A minibinder against a DUF393 domain-containing protein from Luteolibacter

The binder covered a mostly helical, largely hydrophobic surface of this Luteolibacter DUF393 domain-containing protein. Phenylalanines, leucines and a tryptophan made up much of the patch, with two arginines toward one end. All structures and outcomes described here came from computational prediction, and none was tested experimentally.

Target sequence: MKTLRFYIHPECERCRRLSHFHRRFDWQHRIEHTTRTPATGELKPGQVVAQDIESGEYFQGHRAIQALCRTIPLYRIFLPLFWLKPVRDKLDLQLSGCVNGLCEV

Starting binder sequence: HLSPAERAAARATERRIAAKMRRIRRLMRRLVRLIRRRRALRAMGGKHPRELRRVERAIERTVNEVFQLLAQKMNLVEMLPN

The predicted pose of the binder on its target:
């Protein structure tokens, strides 16, 4: 049963490779991975959006990664990182998108 | 259509990723202990200010190491075949 929809940009090869890797740990097949445009608007390459399928709620920035970590059992050990504002701010900066091909993290 | 050499290289990369993940898990357990210690020291109303500063610096170092290892893991993931 899918519980999370995870949106990535279709032109982001790094995003597709990361999505493929995370699927290896989603043993319960809870995550639907898609390159379709979310209702929140078009993504820039490097941006991600997650959606809780039951509620329809969207998560952007660090909240999308937090939702991913809640959904994959082995990733739940990372949830304490989100208690720290410097971590939340760092992730939001890293997930702001690539502009003119400049995607250094 | 991976060759035997390409399959062996992929398995070696996967083992390196797993090793990084094991270290990251250890650091995350340490981070939780440090955050709990910081909370306890803050509840003491400044009785142990040197220990509080040490714990706060240790949190920062631990977080930085976790992100360094995550970046290294991500670079290894990019080496895996599709």
């Amino acid at each position: 049963m899918k519980t999370l929809r995870f949106y990535i940009h279709p032109e982001c090869e790094r995003c597709r490779r990361l999505s493929h890797f995370h699927r290896r740990f989603d043993w319960q097949h809870r995550i639907e991975h898609t390159t379709r445009t979310p209702a929140t608007g078009e993504l820039k390459p490097g941006q991600v959006v997650a959606q809780d399928i039951e509620s329809g709620e969207y998560f952007q920035g660090h909240r999308a990664i937090q939702a991913l970590c809640r959904t994959i059992p082995l990733y739940r050990i990372f949830l304490p990182l989100f208690w720290l504002k410097p971590v939340r701010d760092k992730l939001d900066l890293q997930l702001s998108g690539c502009v003119n091909g400049l995607c250094e993290v | 259509h991976l060759s035997p050499a390409e399959r062996a290289a992929a398995r070696a990369t996967e083992r390196r990723i797993a090793a990084k993940m094991r270290r990251i898990r250890r650091l995350m357990r340490r981070l939780v202990r440090l955050i709990r210690r910081r909370r306890a020291l803050r509840a003491m109303g400044g009785k142990h200010p040197r220990e509080l500063r040490r714990v706060e610096r240790a949190i920062e170092r631990t977080v930085n190491e976790v992100f360094q290892l995550l970046a290294q893991k991500m670079n290894l993931v990019e080496m895996l075949p599709n």

The 82-residue binder presented two helices. The first lay along the target's Phe21, Ile77, Phe78, Pro80, Leu81, Trp83 and Leu84, while the second reached Leu18 and Val87 as well. A short tail hydrogen-bonded to the target's Arg17. Each mutant was built from and compared with the reference, the best design up to that point.

Mutating the binder's Met28 to Gln and Val32 to Thr was predicted to be strongly deleterious. From the first helix, Met28 had touched the target's Ile77, Phe78, Pro80 and Leu81, and Val32 had touched Pro80. The mutant could not be placed reliably on the target, plausibly because polar groups are costly to bury against such a nonpolar surface. The starting design remained the reference.

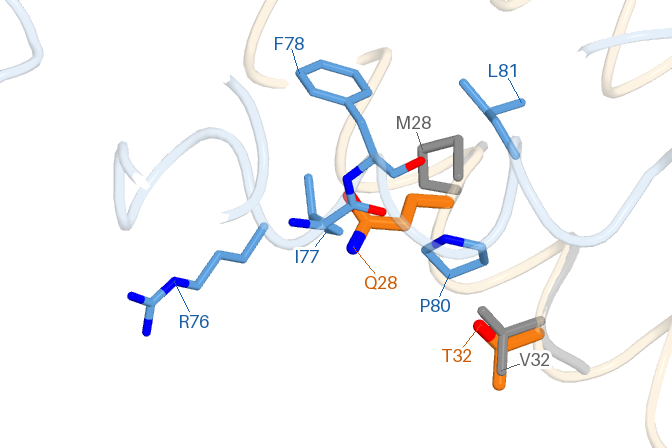
Met28 to Gln and Val32 to Thr, overlaid on the earlier pose near target Ile77, Phe78, Pro80 and Leu81, with old side chains gray, new ones orange and target residues blue. Dashes in these pictures mark polar contacts in a single prediction; only those that persist from model to model count as bonds in the text.

With Met21 changed to Phe and Thr62 to Ile, the binder was predicted to bind more tightly. In the first helix, Met21 had rested on the target's Phe78, whereas the new ring lay against Leu74 and Ile77. Position 62, in the second helix, made no lasting target contact in either form. Aromatic packing was the likelier explanation, although the two mutations were not separated. Both were carried into the new reference.

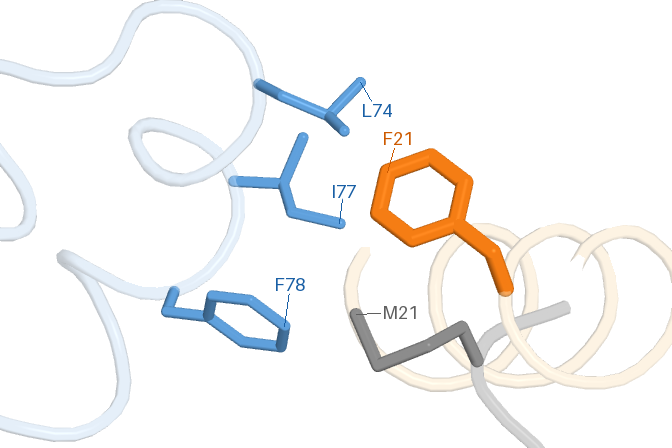
Met21 to Phe, with target Leu74, Ile77 and Phe78.

Pro81 to Trp, in the binder's tail, was predicted to be deleterious. Proline had only grazed the target's Arg24, while tryptophan lay against both His20 and Arg24, and the binder's Phe21 gained contact with target Phe25. The added contacts did not explain the loss, though proline may have usefully stiffened the tail.

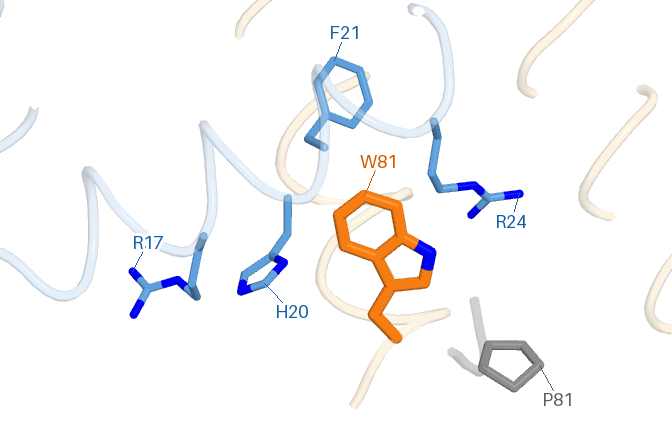
Pro81 to Trp near target Arg17, His20, Phe21 and Arg24, with the old binder overlaid on the new pose.

Weaker binding was predicted for Glu78 to Lys combined with Pro81 to Leu. Glu78, late in the second helix, had formed a salt bridge with the target's Arg17, and lysine put a positive charge there instead. Leu81 only brushed the target's Arg17, Phe21 and Arg24. Repulsion was a reasonable suspect, but losing the proline could also have contributed.

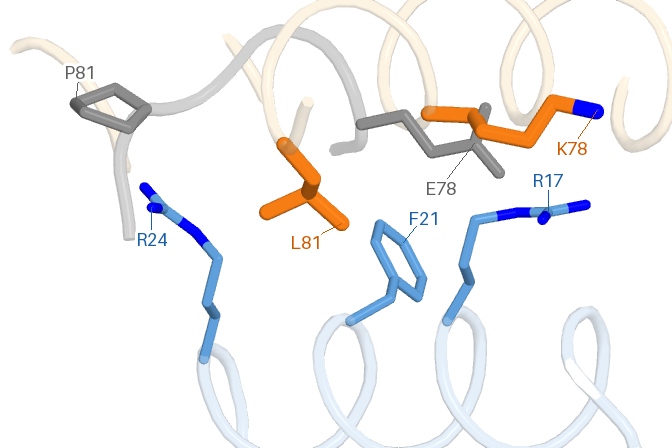
Glu78 to Lys and Pro81 to Leu near target Arg17, Phe21 and Arg24, with the old binder overlaid on the new pose.

Glu78 to Asp was predicted to be neutral. The shorter acid kept the salt bridge to the target's Arg17, suggesting that charge mattered more than reach. The reference retained Glu78.

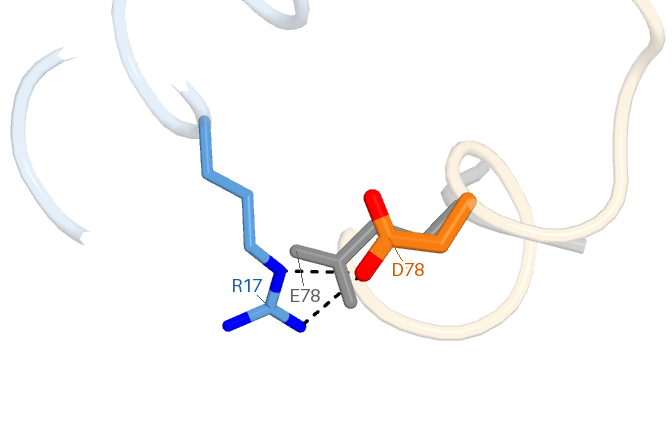
Glu78 to Asp, with target Arg17.

Pairing Ile35 to Phe with Phe67 to Val was predicted to weaken binding greatly. Ile35, in the first helix, had sat against the target's Trp83 and Leu84, and Phe67, in the second, against Val87. No dependable binding arrangement emerged for the mutant. Crowding at position 35, a gap at position 67, or both could have been responsible.

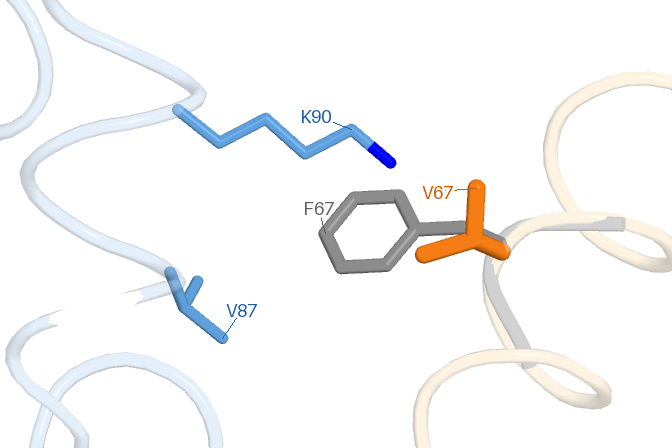
Phe67 to Val, overlaid on the earlier pose near target Val87 and Lys90.

The mutant carrying Phe21 to Met and Ile59 to Trp was predicted to bind far more weakly. Methionine left the target's Leu74 and Ile77 and returned to Phe78. In the second helix, Trp59 touched the target's Leu84 as isoleucine had, but the binder's Met74 lost contact with target Phe21. The bulky indole may have shifted that helix, although its effect could not be separated from the loss of the ring at position 21.

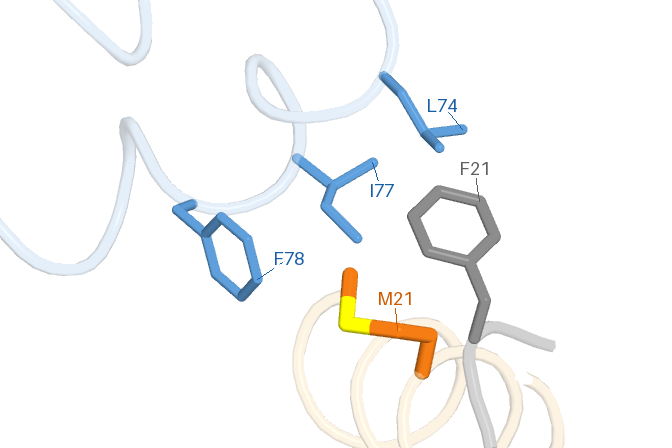
Phe21 to Met, with target Leu74, Ile77 and Phe78.

Arg7 to Ala together with Ala71 to Arg left predicted binding about the same. Neither original residue, in the first and second helix respectively, had held a stable target contact, and Ala7 made none. Arg71 came near the target's Lys90, but the like charges carried no evident net cost, perhaps because these flexible side chains could move apart. Neither mutation was kept.

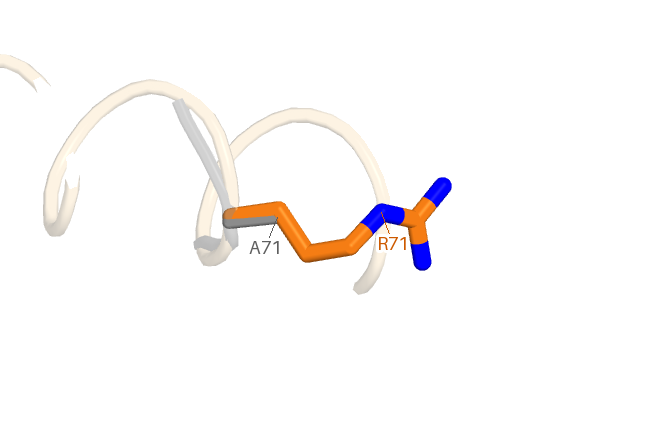
Ala71 to Arg, with no target residue near enough to be drawn.

Replacing Leu70 with Arg in the second helix was predicted to be deleterious. Leucine had packed against the target's Phe78, whereas arginine found no lasting partner. The binder's Phe21 traded target Ile77 for Phe25 and Tyr75, and its Phe67 reached Lys90. These shifts apparently could not make up for putting a charge in a hydrophobic position.

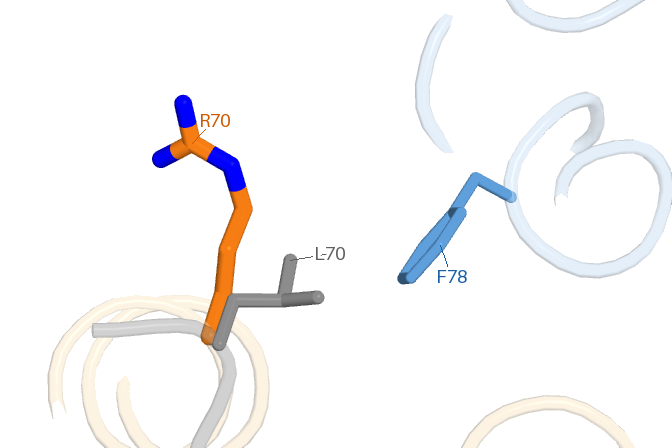
Leu70 to Arg, with target Phe78.

Phe67 to Tyr with Leu80 to Met was predicted to bind more weakly. Tyr67 left the target's Val87 and only skimmed Val105, and the binder's Val63 lost Val87 too. In the tail, Met80 touched target Arg24 just as leucine had. New contacts formed with the target's Phe25 and Phe78, but the added hydroxyl may have pulled the second helix off Val87. Neither mutation was tested alone.

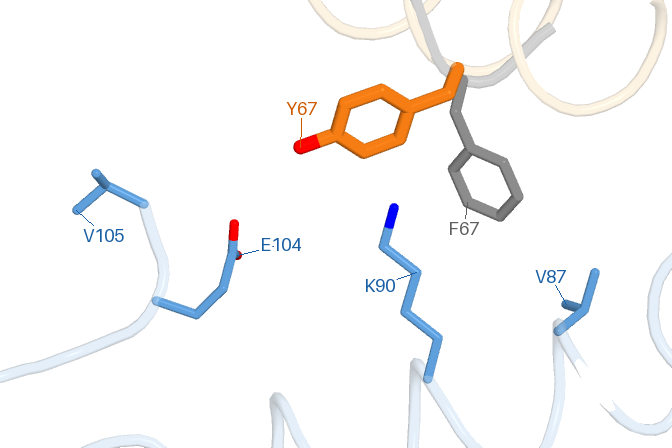
Phe67 to Tyr, with target Val87, Lys90, Glu104 and Val105.

For Phe21 to Leu, the prediction was weaker binding. Leucine kept neither of the ring's contacts with the target's Leu74 and Ile77, and the salt bridge from binder Glu78 to target Arg17 also disappeared. This single mutation suggested that hydrophobicity alone was insufficient here and that the ring's size or shape mattered.

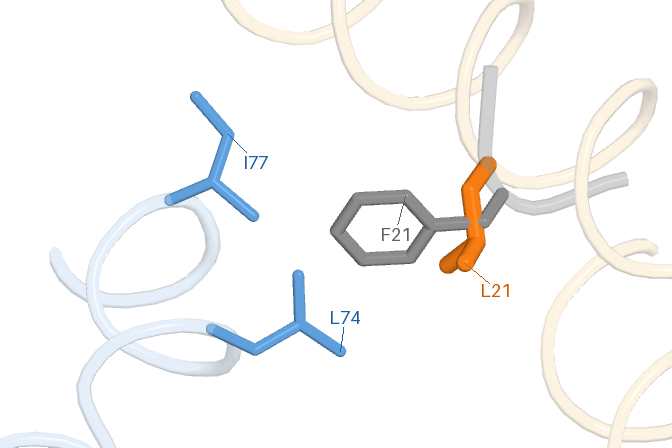
Phe21 to Leu, with target Leu74 and Ile77.

Gln68 to Asp plus Glu78 to Asp, both in the second helix, was predicted to be neutral. Position 68 had no regular target partner before or after. Asp78 preserved the salt bridge to the target's Arg17, and the binder's Asn75 added a hydrogen bond to that arginine without an evident benefit. The reference was unchanged.

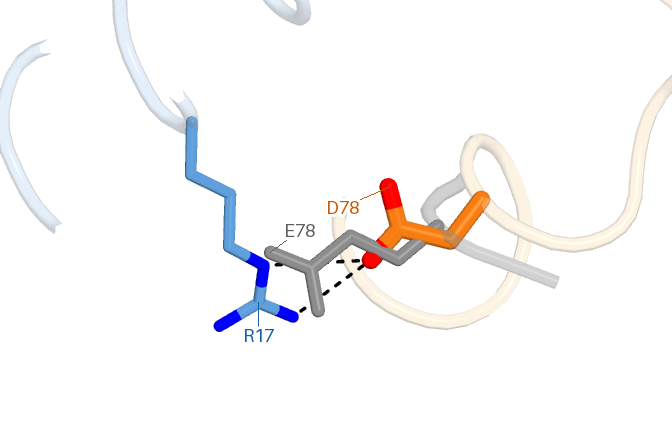
Glu78 to Asp, with target Arg17.

Mutating Val66 to Ala and Leu70 to Val was predicted to be deleterious. In the second helix, Val66 had lightly touched the target's Phe78 and Leu81, and alanine grazed only Leu81. Val70 still reached Phe78, but the binder's Met28 lost both Phe78 and Pro80. Although contacts appeared with target Phe25, Leu81 and Lys90, the two smaller side chains probably loosened the central packing.

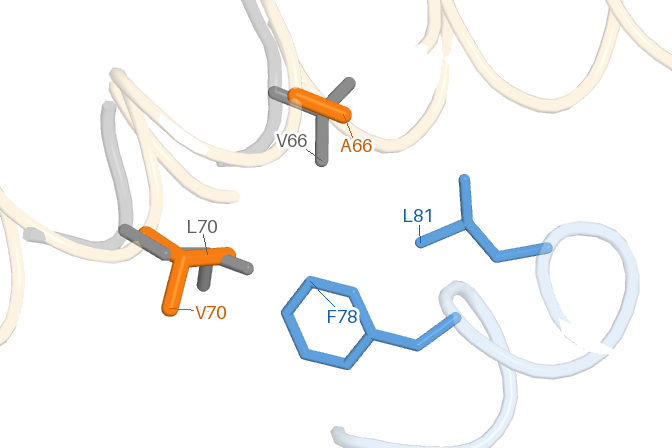
Val66 to Ala and Leu70 to Val, with target Phe78 and Leu81.

Met28 to Gln alongside Ile35 to Val was predicted to bind much more weakly. In the reference, Met28 had bridged the target's Phe78, Pro80 and Leu81, and Ile35 had covered Trp83 and Leu84. Like the earlier mutant containing Gln28, this one had no reliable position on the target.

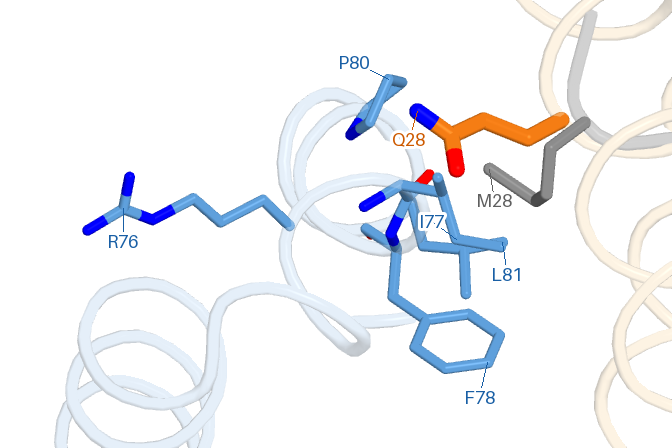
Met28 to Gln, overlaid on the earlier pose near target Ile77, Phe78, Pro80 and Leu81.

On its own, Ile35 to Val was predicted to be neutral, and it was not kept. Valine gave up the target's Leu84 but stayed against Trp83. That tolerance pointed to Gln28 as the main cause of the preceding loss, consistent with an amide being poorly suited to the hydrophobic center.

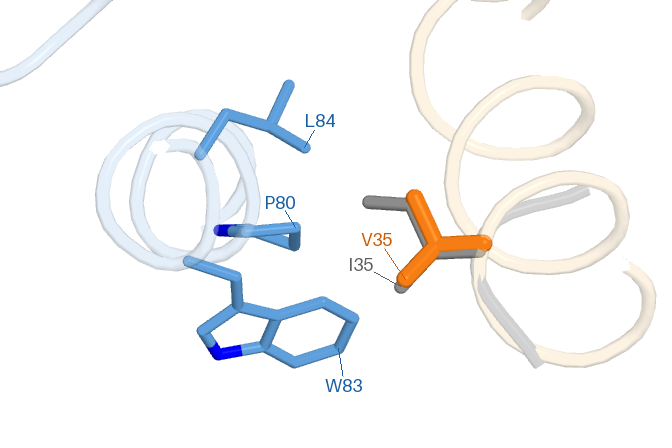
Ile35 to Val, with target Pro80, Trp83 and Leu84.

Lys73 to Gly, in the second helix, was predicted to be beneficial. Lysine had lain across the target's Phe21 and Phe25, while glycine scarcely touched Phe21. The binder's Ile17 and Phe21 now met target Phe25, its Val66 packed against Phe78, and its Phe21 released Ile77. Removing a long, charged side chain may have let the helices settle closer, despite glycine's low helix propensity. The same new contacts had appeared in a less favorable mutant, however, so they were not a full explanation. Gly73 joined the reference.

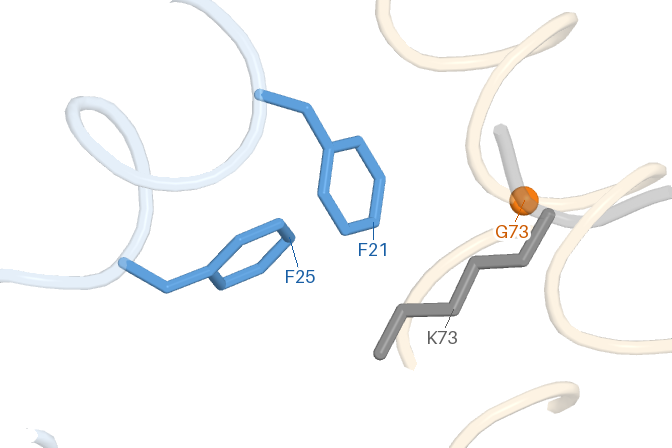
Lys73 to Gly, with target Phe21 and Phe25.

That mutant was the best design overall, combining Met21 to Phe, Thr62 to Ile and Lys73 to Gly. It was predicted to bind far more tightly than the starting design, with a confidently modelled interface.

Final binder sequence: HLSPAERAAARATERRIAAKFRRIRRLMRRLVRLIRRRRALRAMGGKHPRELRRVERAIERIVNEVFQLLAQGMNLVEMLPN

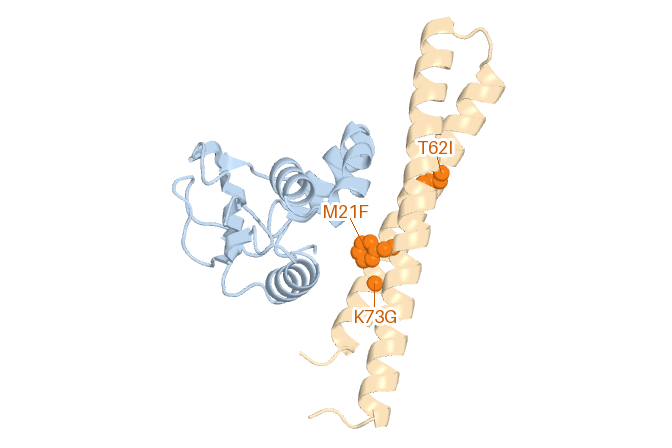
The final complex, with the target pale blue, the binder pale orange and side chains that differ from the start shown as orange spheres.

Taken together, the predictions favored well-fitted hydrophobic coverage of the target's Phe78 and its neighbors. On the binder, that meant methionine at position 28, leucine at 70 and phenylalanine at 21, whose ring finally lay among target Phe25, Leu74 and Phe78. Either isoleucine or valine suited position 35 against target Trp83, and the best design kept Phe67 against Val87. Glycine was preferred to lysine at position 73, opposite the target's aromatic rings. Near target Arg17, the predictions accepted either acid at binder position 78 and favored keeping Pro81.

The clearest things to avoid were a polar side chain at position 28, a charge at 70 and leucine at 21. Larger residues at 35 or 59, smaller ones at 66 or 70, replacements for Phe67 and a positive charge at 78 also looked unfavorable, though each was tested only alongside another mutation.